Designing a minibinder against Oscillatoriales CheW

CheW is a coupling protein that links chemoreceptors to the kinase CheA in bacterial chemotaxis. The target comes from Oscillatoriales and may be one domain of the full protein. The binder has 64 residues.

Target sequence: MLMLLFYVGKERYCVGAERVVEIIPMVALRKVAQAPEWVAGLFNYRGAIVPAIDLCCLLQSRPCVSALSTRMIVVNYWDEVGGSEQLFALIAERVTETLSREAMADMSMAMSLDNPPYLGEIVTDVQGMIQILRVEELGRIYRGKYLLPKGE

Starting binder sequence: MRHIFRDGPDALEVEVSNWSERRGQPIVLRLRMKKSSISPDPAARARLVDQMFEMAARRVARAL

Predicted complex (target, then binder):
């Protein structure tokens, strides 16, 4: 199973590569009124209105830096409530490579509070720690609070 | 913020905790890694432990 590796600051994250549709440069985003800071906005992706999540805001309480290395990772997930595939973008500060999940070792974590559902397992490779993100859970959090605009 | 490192026979473990005034309770996070799954090189292990403490501290701070 292949994982797409990317950075938020100095920390490494990954998602299943099977969920990745495309990696694109930053584009202009339309802000969503009264949305949390981690909802960066909406953009037109091939004729569809797609939300963008700022992972630096979500994970580190700051916006991603404005740099050429900052990318939008367009991902899909199956929305079981609506019975359809949905798109959204993850903004990250550096997208690097695809790694095999089987080459990584698991790290156990226990916390006195529940983790956010989008935080998966923590794994390691020779360079150190990698946090897996659950794309489906990110999609559920956005859909649960904000419906996508219809007929825009 | 309290930091504890446990170097066991089979695993490395870090624990970070801090009191949360907002929640009226401590926030505690433990990370544990089997030694069979990591480099035996002492320098690499020290770097991993530093990363474990940094991640744990950041998450505890956010939970406060």
């Amino acid at each position: 199973m292949l994982m797409l590796l990317f950075y938020v600051g100095k920390e490494r994250y990954c998602v299943g590569a099977e969920r990745v549709v495309e990696i694109i440069p930053m584009v202009a985003l339309r802000k969503v009124a009264q949305a949390p800071e981690w909802v960066a906005g909406l953009f037109n992706y091939r004729g569809a209105i797609v939300p963008a999540i700022d992972l630096c805001c979500l994970l580190q309480s700051r916006p991603c830096v404005s740099a050429l290395s900052t990318r939008m990772i367009v991902v899909n997930y199956w929305d079981e409530v609506g019975g359809s595939e949905q798109l959204f973008a993850l903004i990250a500060e550096r997208v690097t490579e695809t790694l095999s999940r089987e080459a990584m070792a698991d790290m156990s974590m226990a916390m006195s509070l529940d983790n956010p559902p989008y935080l998966g397992e923590i794994v390691t490779d020779v360079q150190g720690m990698i946090q897996i993100l659950r794309v489906e859970e990110l999609g559920r959090i956005y859909r649960g609070k904000y419906l996508l605009p219809k007929g825009e | 913020m309290r930091h504890i490192f446990r170097d066991g026979p089979d695993a490395l473990e870090v624990e970070v905790s801090n009191w949360s005034e907002r929640r009226g309770q401590p926030i505690v996070l433990r990370l544990r890694m089997k030694k069979s799954s990591i480099s035996p090189d002492p320098a690499a292990r020290a770097r991993l432990v530093d990363q474990m403490f940094e991640m744990a501290a950041r998450r505890v701070a956010r939970a406060l």

The site is an exposed strand of the target, around Ser108 to Met111, and a neighbouring hydrophobic patch that includes Met107, Ile122 and Met129. The starting binder pairs its third strand with the target strand. Its helix crosses the patch and extends toward the target's Glu11 and Leu59.

Structures and outcomes here are computed, not measured, with each edit judged by a prediction model's score for the interface. Each round edits the incumbent, the best design so far, and edits always refer to binder residues.

Round 1 tries Val28→Leu/Gln51→Leu, which is inferior by the score. On the strand, Leu28 keeps valine's hydrogen bonds to the target's Ser112. On the helix, Gln51 packs against the target's Met129 and hydrogen-bonds to its backbone, whereas Leu51 cannot form that bond and only grazes it. Binder Met52 also loses Met129. This suggests position 51 as the cause, though the edits are not separated.

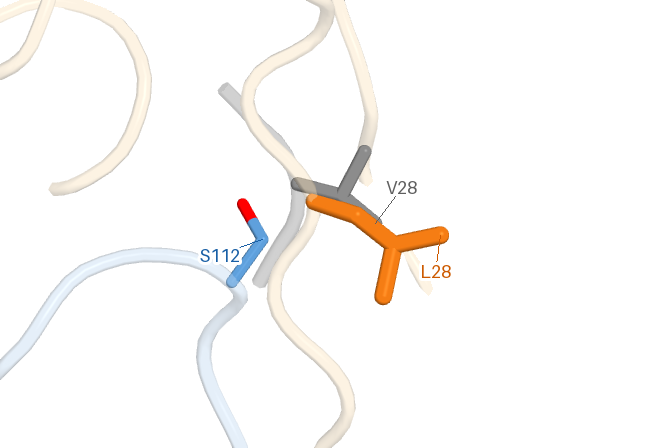
Val28→Leu beside the target's Ser112, with the old side chain gray, the new one orange and target residues blue. Only one of the repeated predictions is pictured each time, with dashes for its possible hydrogen bonds; the text goes by what most predictions agree on, which may be fewer bonds.

In round 2, Leu31→Trp is predicted to be deleterious. This strand residue packs on the target's Met107 and Met109, and the indole reaches further, to Ile122 and Met129. Binder Met55 loses its contact with Ile122, so the larger ring may be competing with the helix for space.

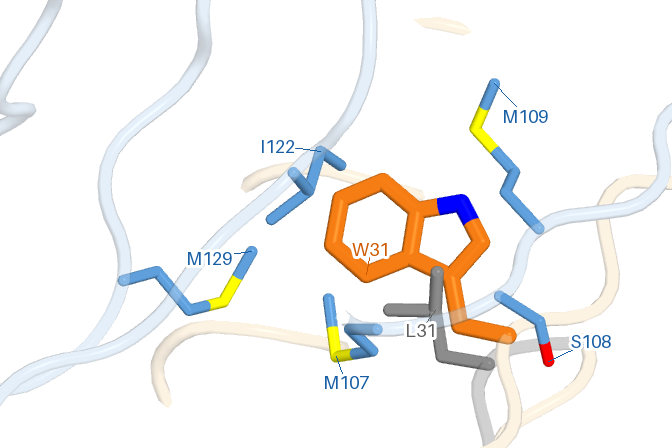
Leu31→Trp among the target's Met107, Met109, Ile122 and Met129.

Round 3 makes two strand edits, Ile27→Phe/Arg32→His, and the result is inferior to the incumbent. Phe27 still touches the target's Leu113 and adds Met111, while His32 keeps the backbone bond to Ser108. The contacts do not explain the decline.

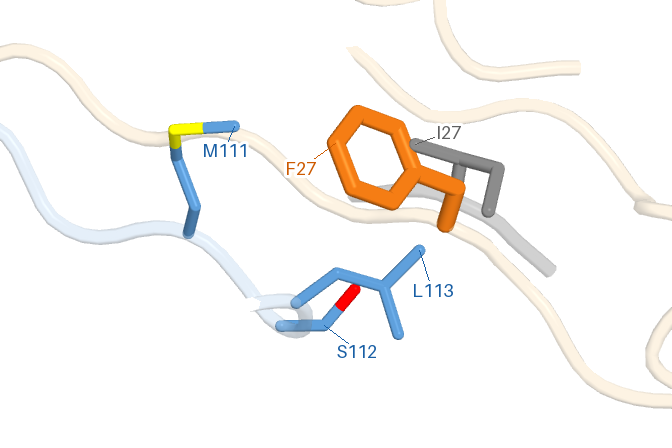
Ile27→Phe near the target's Met111, Ser112 and Leu113.

Pro26→Glu, in round 4, is predicted to be beneficial and is carried forward. Both residues lie at the fringe of the target's Ser112, so direct contact offers no explanation. Replacing proline restores a backbone NH and may help the binder's strand hold its shape.

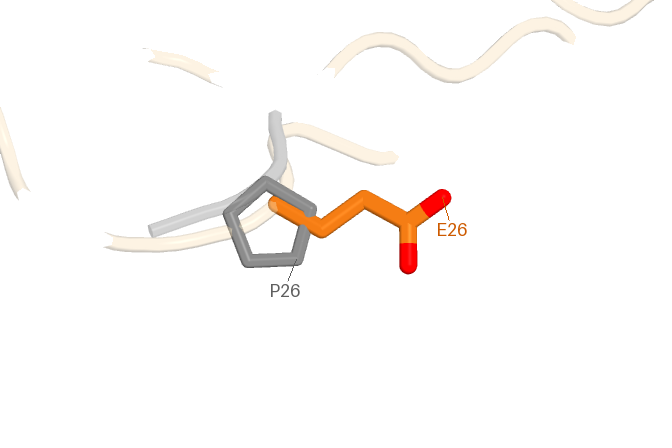
Pro26→Glu, with no target residue close enough to be drawn.

Round 5 tests Arg62→Ile near the end of the helix, and it is inferior by the score. The arginine hydrogen-bonds to the target's Ser61 and Leu58 backbone, and packs on its Leu59. Isoleucine keeps only the packing. Binder Arg59 gains contacts, but these apparently do not make up for the missing polar ones.

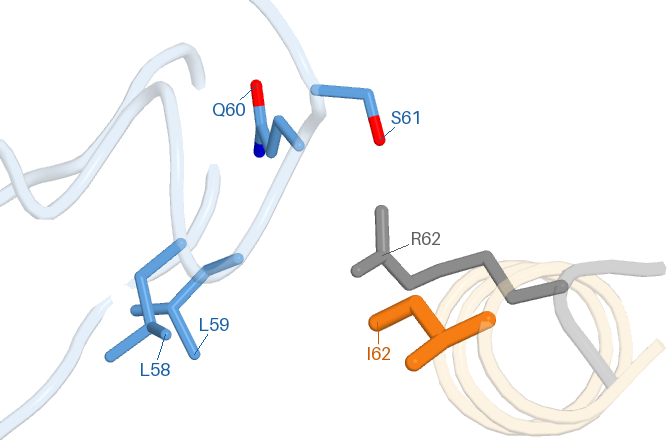
Arg62→Ile beside the target's Leu58 to Ser61.

In round 6, Gln51→Arg is predicted to be strongly deleterious. In the incumbent, the glutamine bonds to the backbone of the target's Gln127 and Met129. With arginine, the model cannot place the binder reliably. A long, charged side chain probably fits poorly where a neutral amide sits close against the backbone.

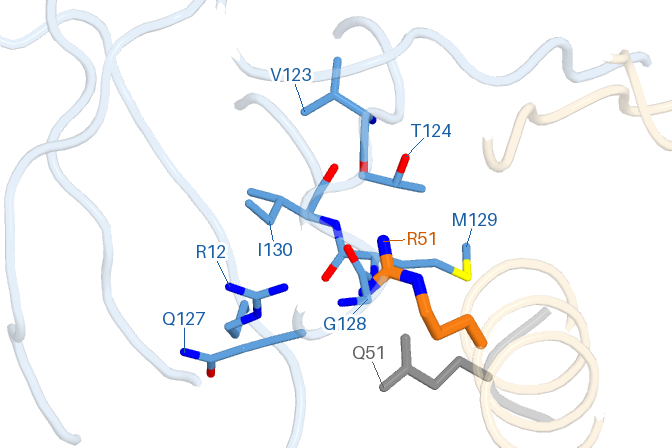
Gln51→Arg laid onto the earlier design's pose, near the target's Gln127, Gly128 and Met129.

Round 7 combines Val28→Trp/Arg58→Glu, which is superior by the score and becomes the incumbent. Trp28 retains the bonds to the target's Ser112 and lays its ring over Ala110, Met111 and Ser112. On the helix, Glu58 replaces a salt bridge to the target's Glu11 with a close pairing of like charges, and binder Gln51 and Arg62 lose hydrogen bonds. The new aromatic packing plausibly outweighs these costs.

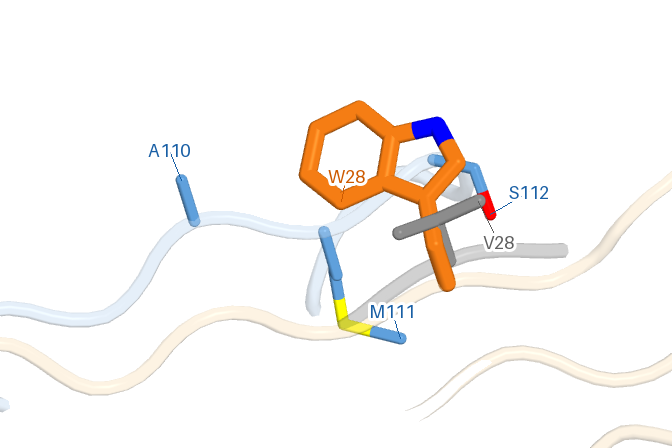
Val28→Trp against the target's Ala110, Met111 and Ser112.

Round 8's Arg30→Lys is predicted to be neutral, and the incumbent stays. Either residue pairs with the target's Ala110 through the main chain, an interaction that needs no particular side chain.

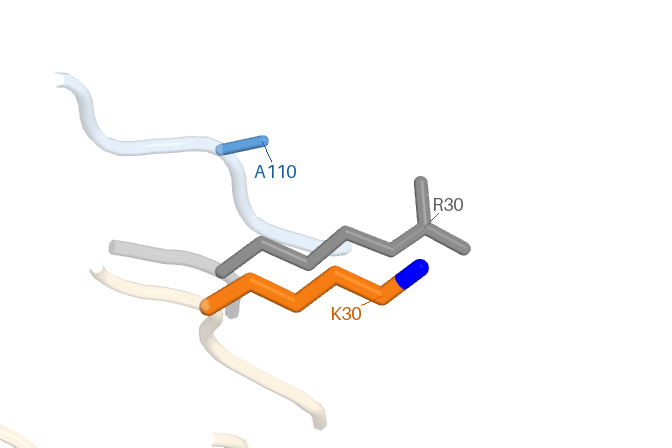
Arg30→Lys opposite the target's Ala110.

In round 9, Glu26→Ser/Glu58→Arg is superior by the score, and both edits are kept. Ser26 remains peripheral. The restored Arg58 regains its salt bridge with the target's Glu11 and packs on Gln60, while binder Gln51 and Arg62 recover backbone bonds to the target. Trading repulsion for attraction is the likely benefit, although Ser26 may contribute.

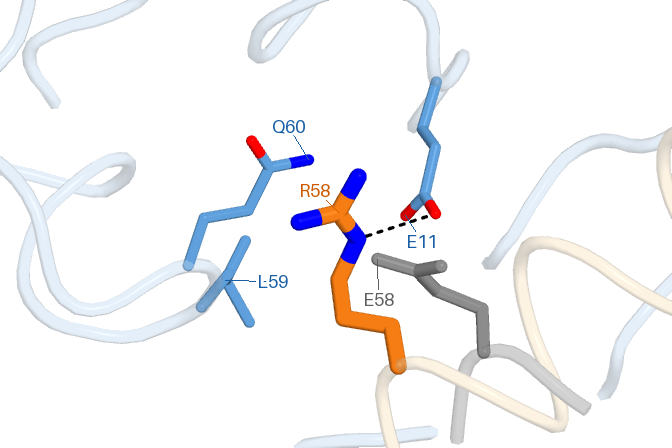
Glu58→Arg near the target's Glu11, Leu59 and Gln60.

Round 10 tries Met55→Trp, which is far inferior to the incumbent. Methionine packs from the helix onto the target's Ile122 and Met129, but the tryptophan variant yields no dependable model of the complex. The rigid double ring is presumably too large for this space.

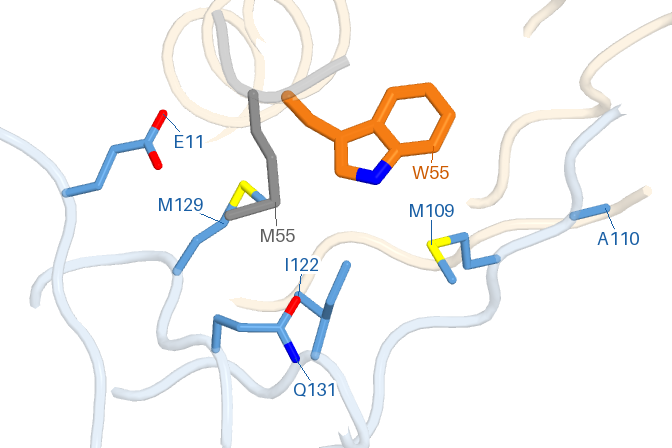
Met55→Trp laid onto the earlier design's pose, near the target's Met109, Ile122, Met129 and Gln131.

The helix edits Leu48→Glu/Arg62→Lys in round 11 are predicted to be strongly deleterious. Leu48 packs on the target's Met129, whereas Glu48 only skims the patch and brings a charge to a nonpolar surface. Lys62 keeps the bond to the target's Leu58 backbone but loses its Leu59. Binder Met33 and Gln51 also lose interactions. This round alone cannot apportion the loss.

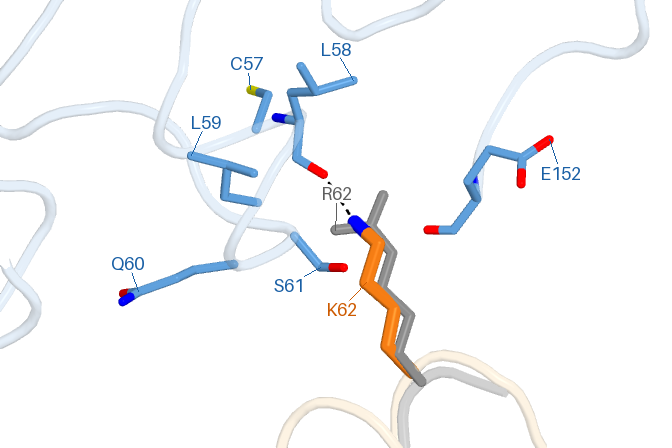
Arg62→Lys near the target's Cys57 to Ser61.

In round 12, Trp28→Leu is inferior by a wide margin. The bonds to the target's Ser112 survive, but the packing across Ala110 to Ser112 disappears, and binder Arg58 leaves the target's Gln60. This single edit supports the idea that the indole drove the gain in round 7, probably by covering a stretch of strand that smaller aliphatic residues do not.

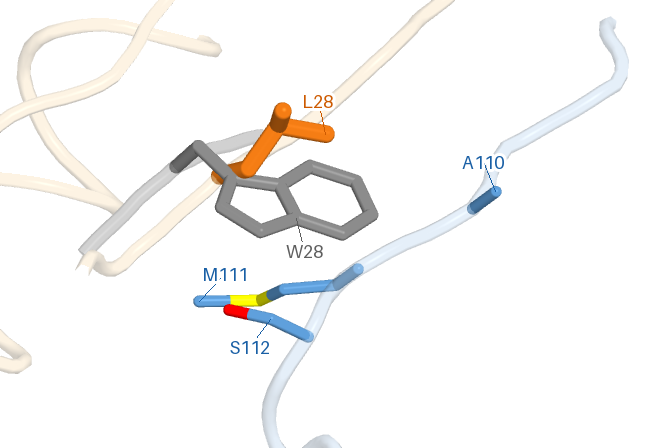
Trp28→Leu beside the target's Ala110, Met111 and Ser112.

Round 13 tests Met55→His, which is predicted to be beneficial and joins the incumbent. Histidine keeps the packing on the target's Ile122 and Met129. Binder Arg59 shifts from the target's Gln131 to a hydrogen bond with Asn115 and packing on Leu119, while binder Leu48 leaves Met129. A compact ring seems to fit where tryptophan does not, and the gain may come partly from this rearrangement.

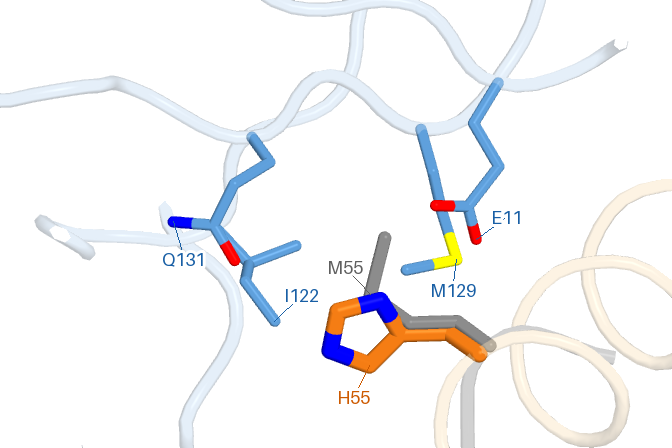
Met55→His near the target's Glu11, Ile122, Met129 and Gln131.

Gln51→Ala/Arg59→Gln, in round 14, is far inferior by the score. Ala51 still touches the target's Met129 but cannot bond to its backbone. Gln59, shorter than arginine, loses the bond to the target's Asn115 and most of the contact with Leu119. Binder Arg62 also gives up a backbone bond. Both edits remove polar links from the helix, and either could be responsible.

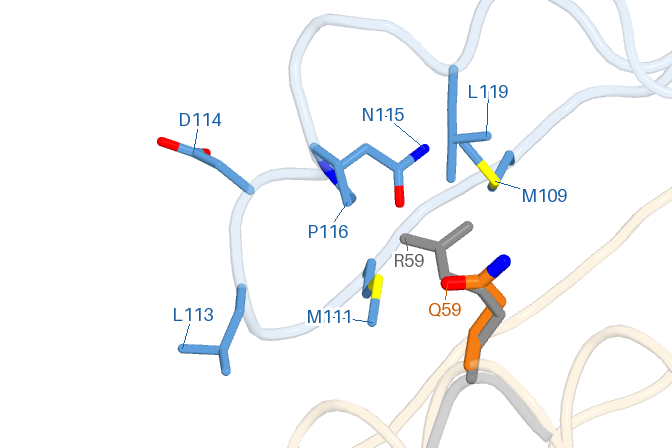
Arg59→Gln near the target's Met111, Asn115 and Leu119.

Round 15 tries Arg62→Lys alone. It is predicted to be neutral and is not kept. Lysine holds the bond to the target's Leu58 backbone and drops the one to its Leu59, so a long, positively charged donor appears sufficient. This points to Leu48→Glu as the main problem in round 11, although the incumbent has since changed.

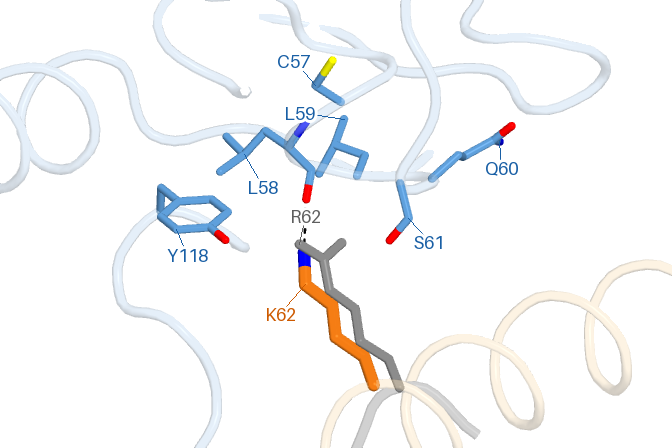
Arg62→Lys beside the target's Cys57 to Ser61 and Tyr118.

In round 16, Arg32→Gly/Arg62→Gln is predicted to be strongly deleterious. The incumbent's Arg32 pairs with the target's Ser108, and its Arg62 bonds to the backbone of the target's Leu58 and Leu59. The variant has no trustworthy docked structure. Glycine may loosen the strand, and glutamine lacks arginine's reach and charge, but neither effect is isolated.

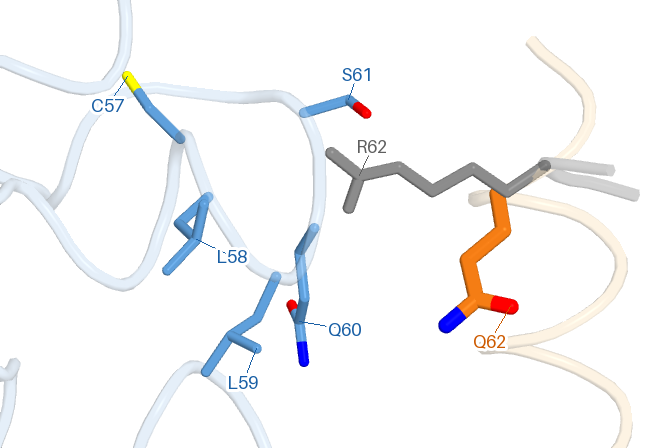
Arg62→Gln laid onto the earlier design's pose, near the target's Cys57 to Ser61.

Round 17 makes Leu31→Ala, which is inferior by the score. Alanine keeps the target's Met107 but loses Met109, which binder His55 now touches instead. With both alanine and tryptophan falling short of leucine, this position seems to suit a medium-sized hydrophobic residue.

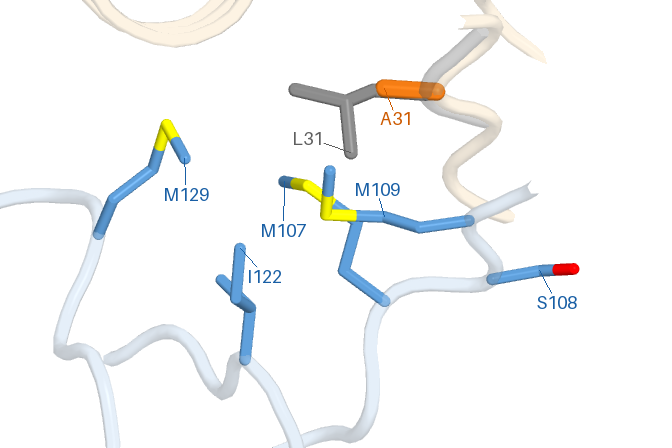
Leu31→Ala among the target's Met107, Met109, Ile122 and Met129.

Round 18 pairs Ser26→Trp/Ile38→Phe and is about level by the score, leaving the incumbent in place. Trp26 makes no more contact than serine. Phe38, in a loop, packs on the target's Thr124, which isoleucine only brushes. Other contacts appear, but binder Met33 loses the target's Ala105 and Asp106, so gains and losses may cancel.

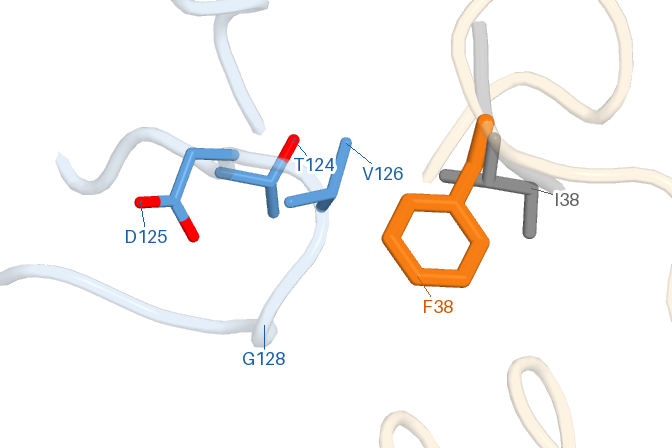
Ile38→Phe near the target's Thr124, Asp125, Val126 and Gly128.

In round 19, Arg32→Gln is predicted to be neutral and is not carried forward. The main-chain bond to the target's Ser108 persists, and binder Gln51 adds a bond to the backbone of the target's Gln127. Position 32 appears not to need a positive charge.

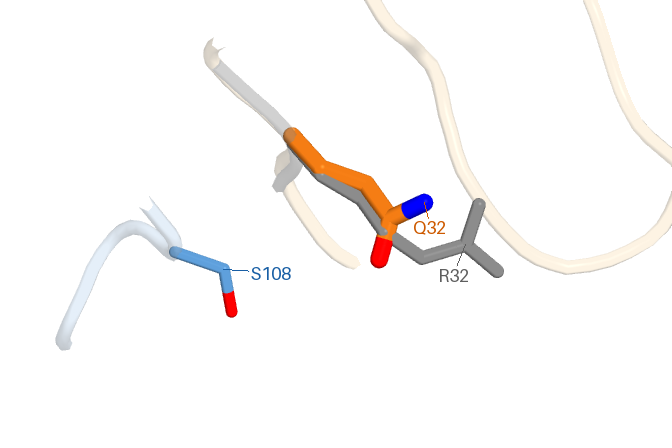
Arg32→Gln opposite the target's Ser108.

The best design is the one from round 13, carrying Pro26→Ser/Val28→Trp/Met55→His relative to the start. It is far superior to the starting binder by the score, and its interface is predicted with confidence.

Final binder sequence: MRHIFRDGPDALEVEVSNWSERRGQSIWLRLRMKKSSISPDPAARARLVDQMFEHAARRVARAL

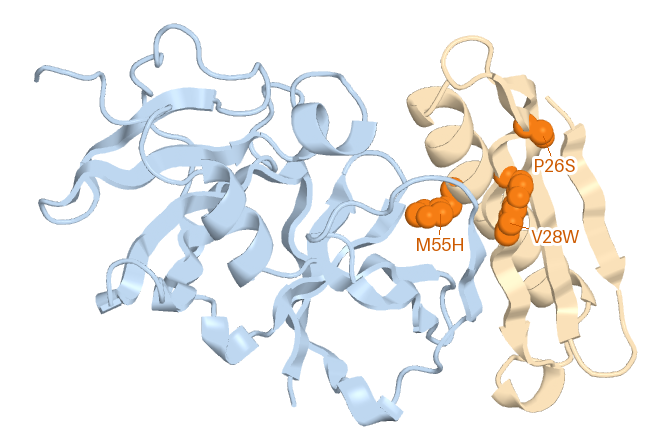
The final complex, with the target pale blue, the binder pale orange and the side chains that differ from the start as orange spheres.

The predictions favor a binder that pairs with the target's exposed strand, with positions 28, 30 and 32 bonding to Ser112, Ala110 and Ser108. Position 28 does best with tryptophan lying across that strand, while 30 tolerates lysine and 32 glutamine. Between and beyond them, binder Leu29, Leu31 and Met33 cover the target's methionines, with leucine preferred at 31 over a much larger or smaller residue. Position 26 makes little contact and seems to prefer an alternative to proline.

On the helix, the predictions favor glutamine at 51 to bond with the backbone of the target's Met129, alongside Met52 and a compact histidine at 55 on the hydrophobic patch. Long basic side chains suit the rest: Arg58 for the target's Glu11, Arg59 for its Asn115 and Leu119, and arginine or lysine at 62 for the backbone around its Leu58. They disfavor tryptophan at 31 or 55, leucine in place of Trp28, arginine at 51 and isoleucine at 62. Acidic residues at 48 or 58 and glycine at 32 also look best avoided, though that evidence comes only from paired edits.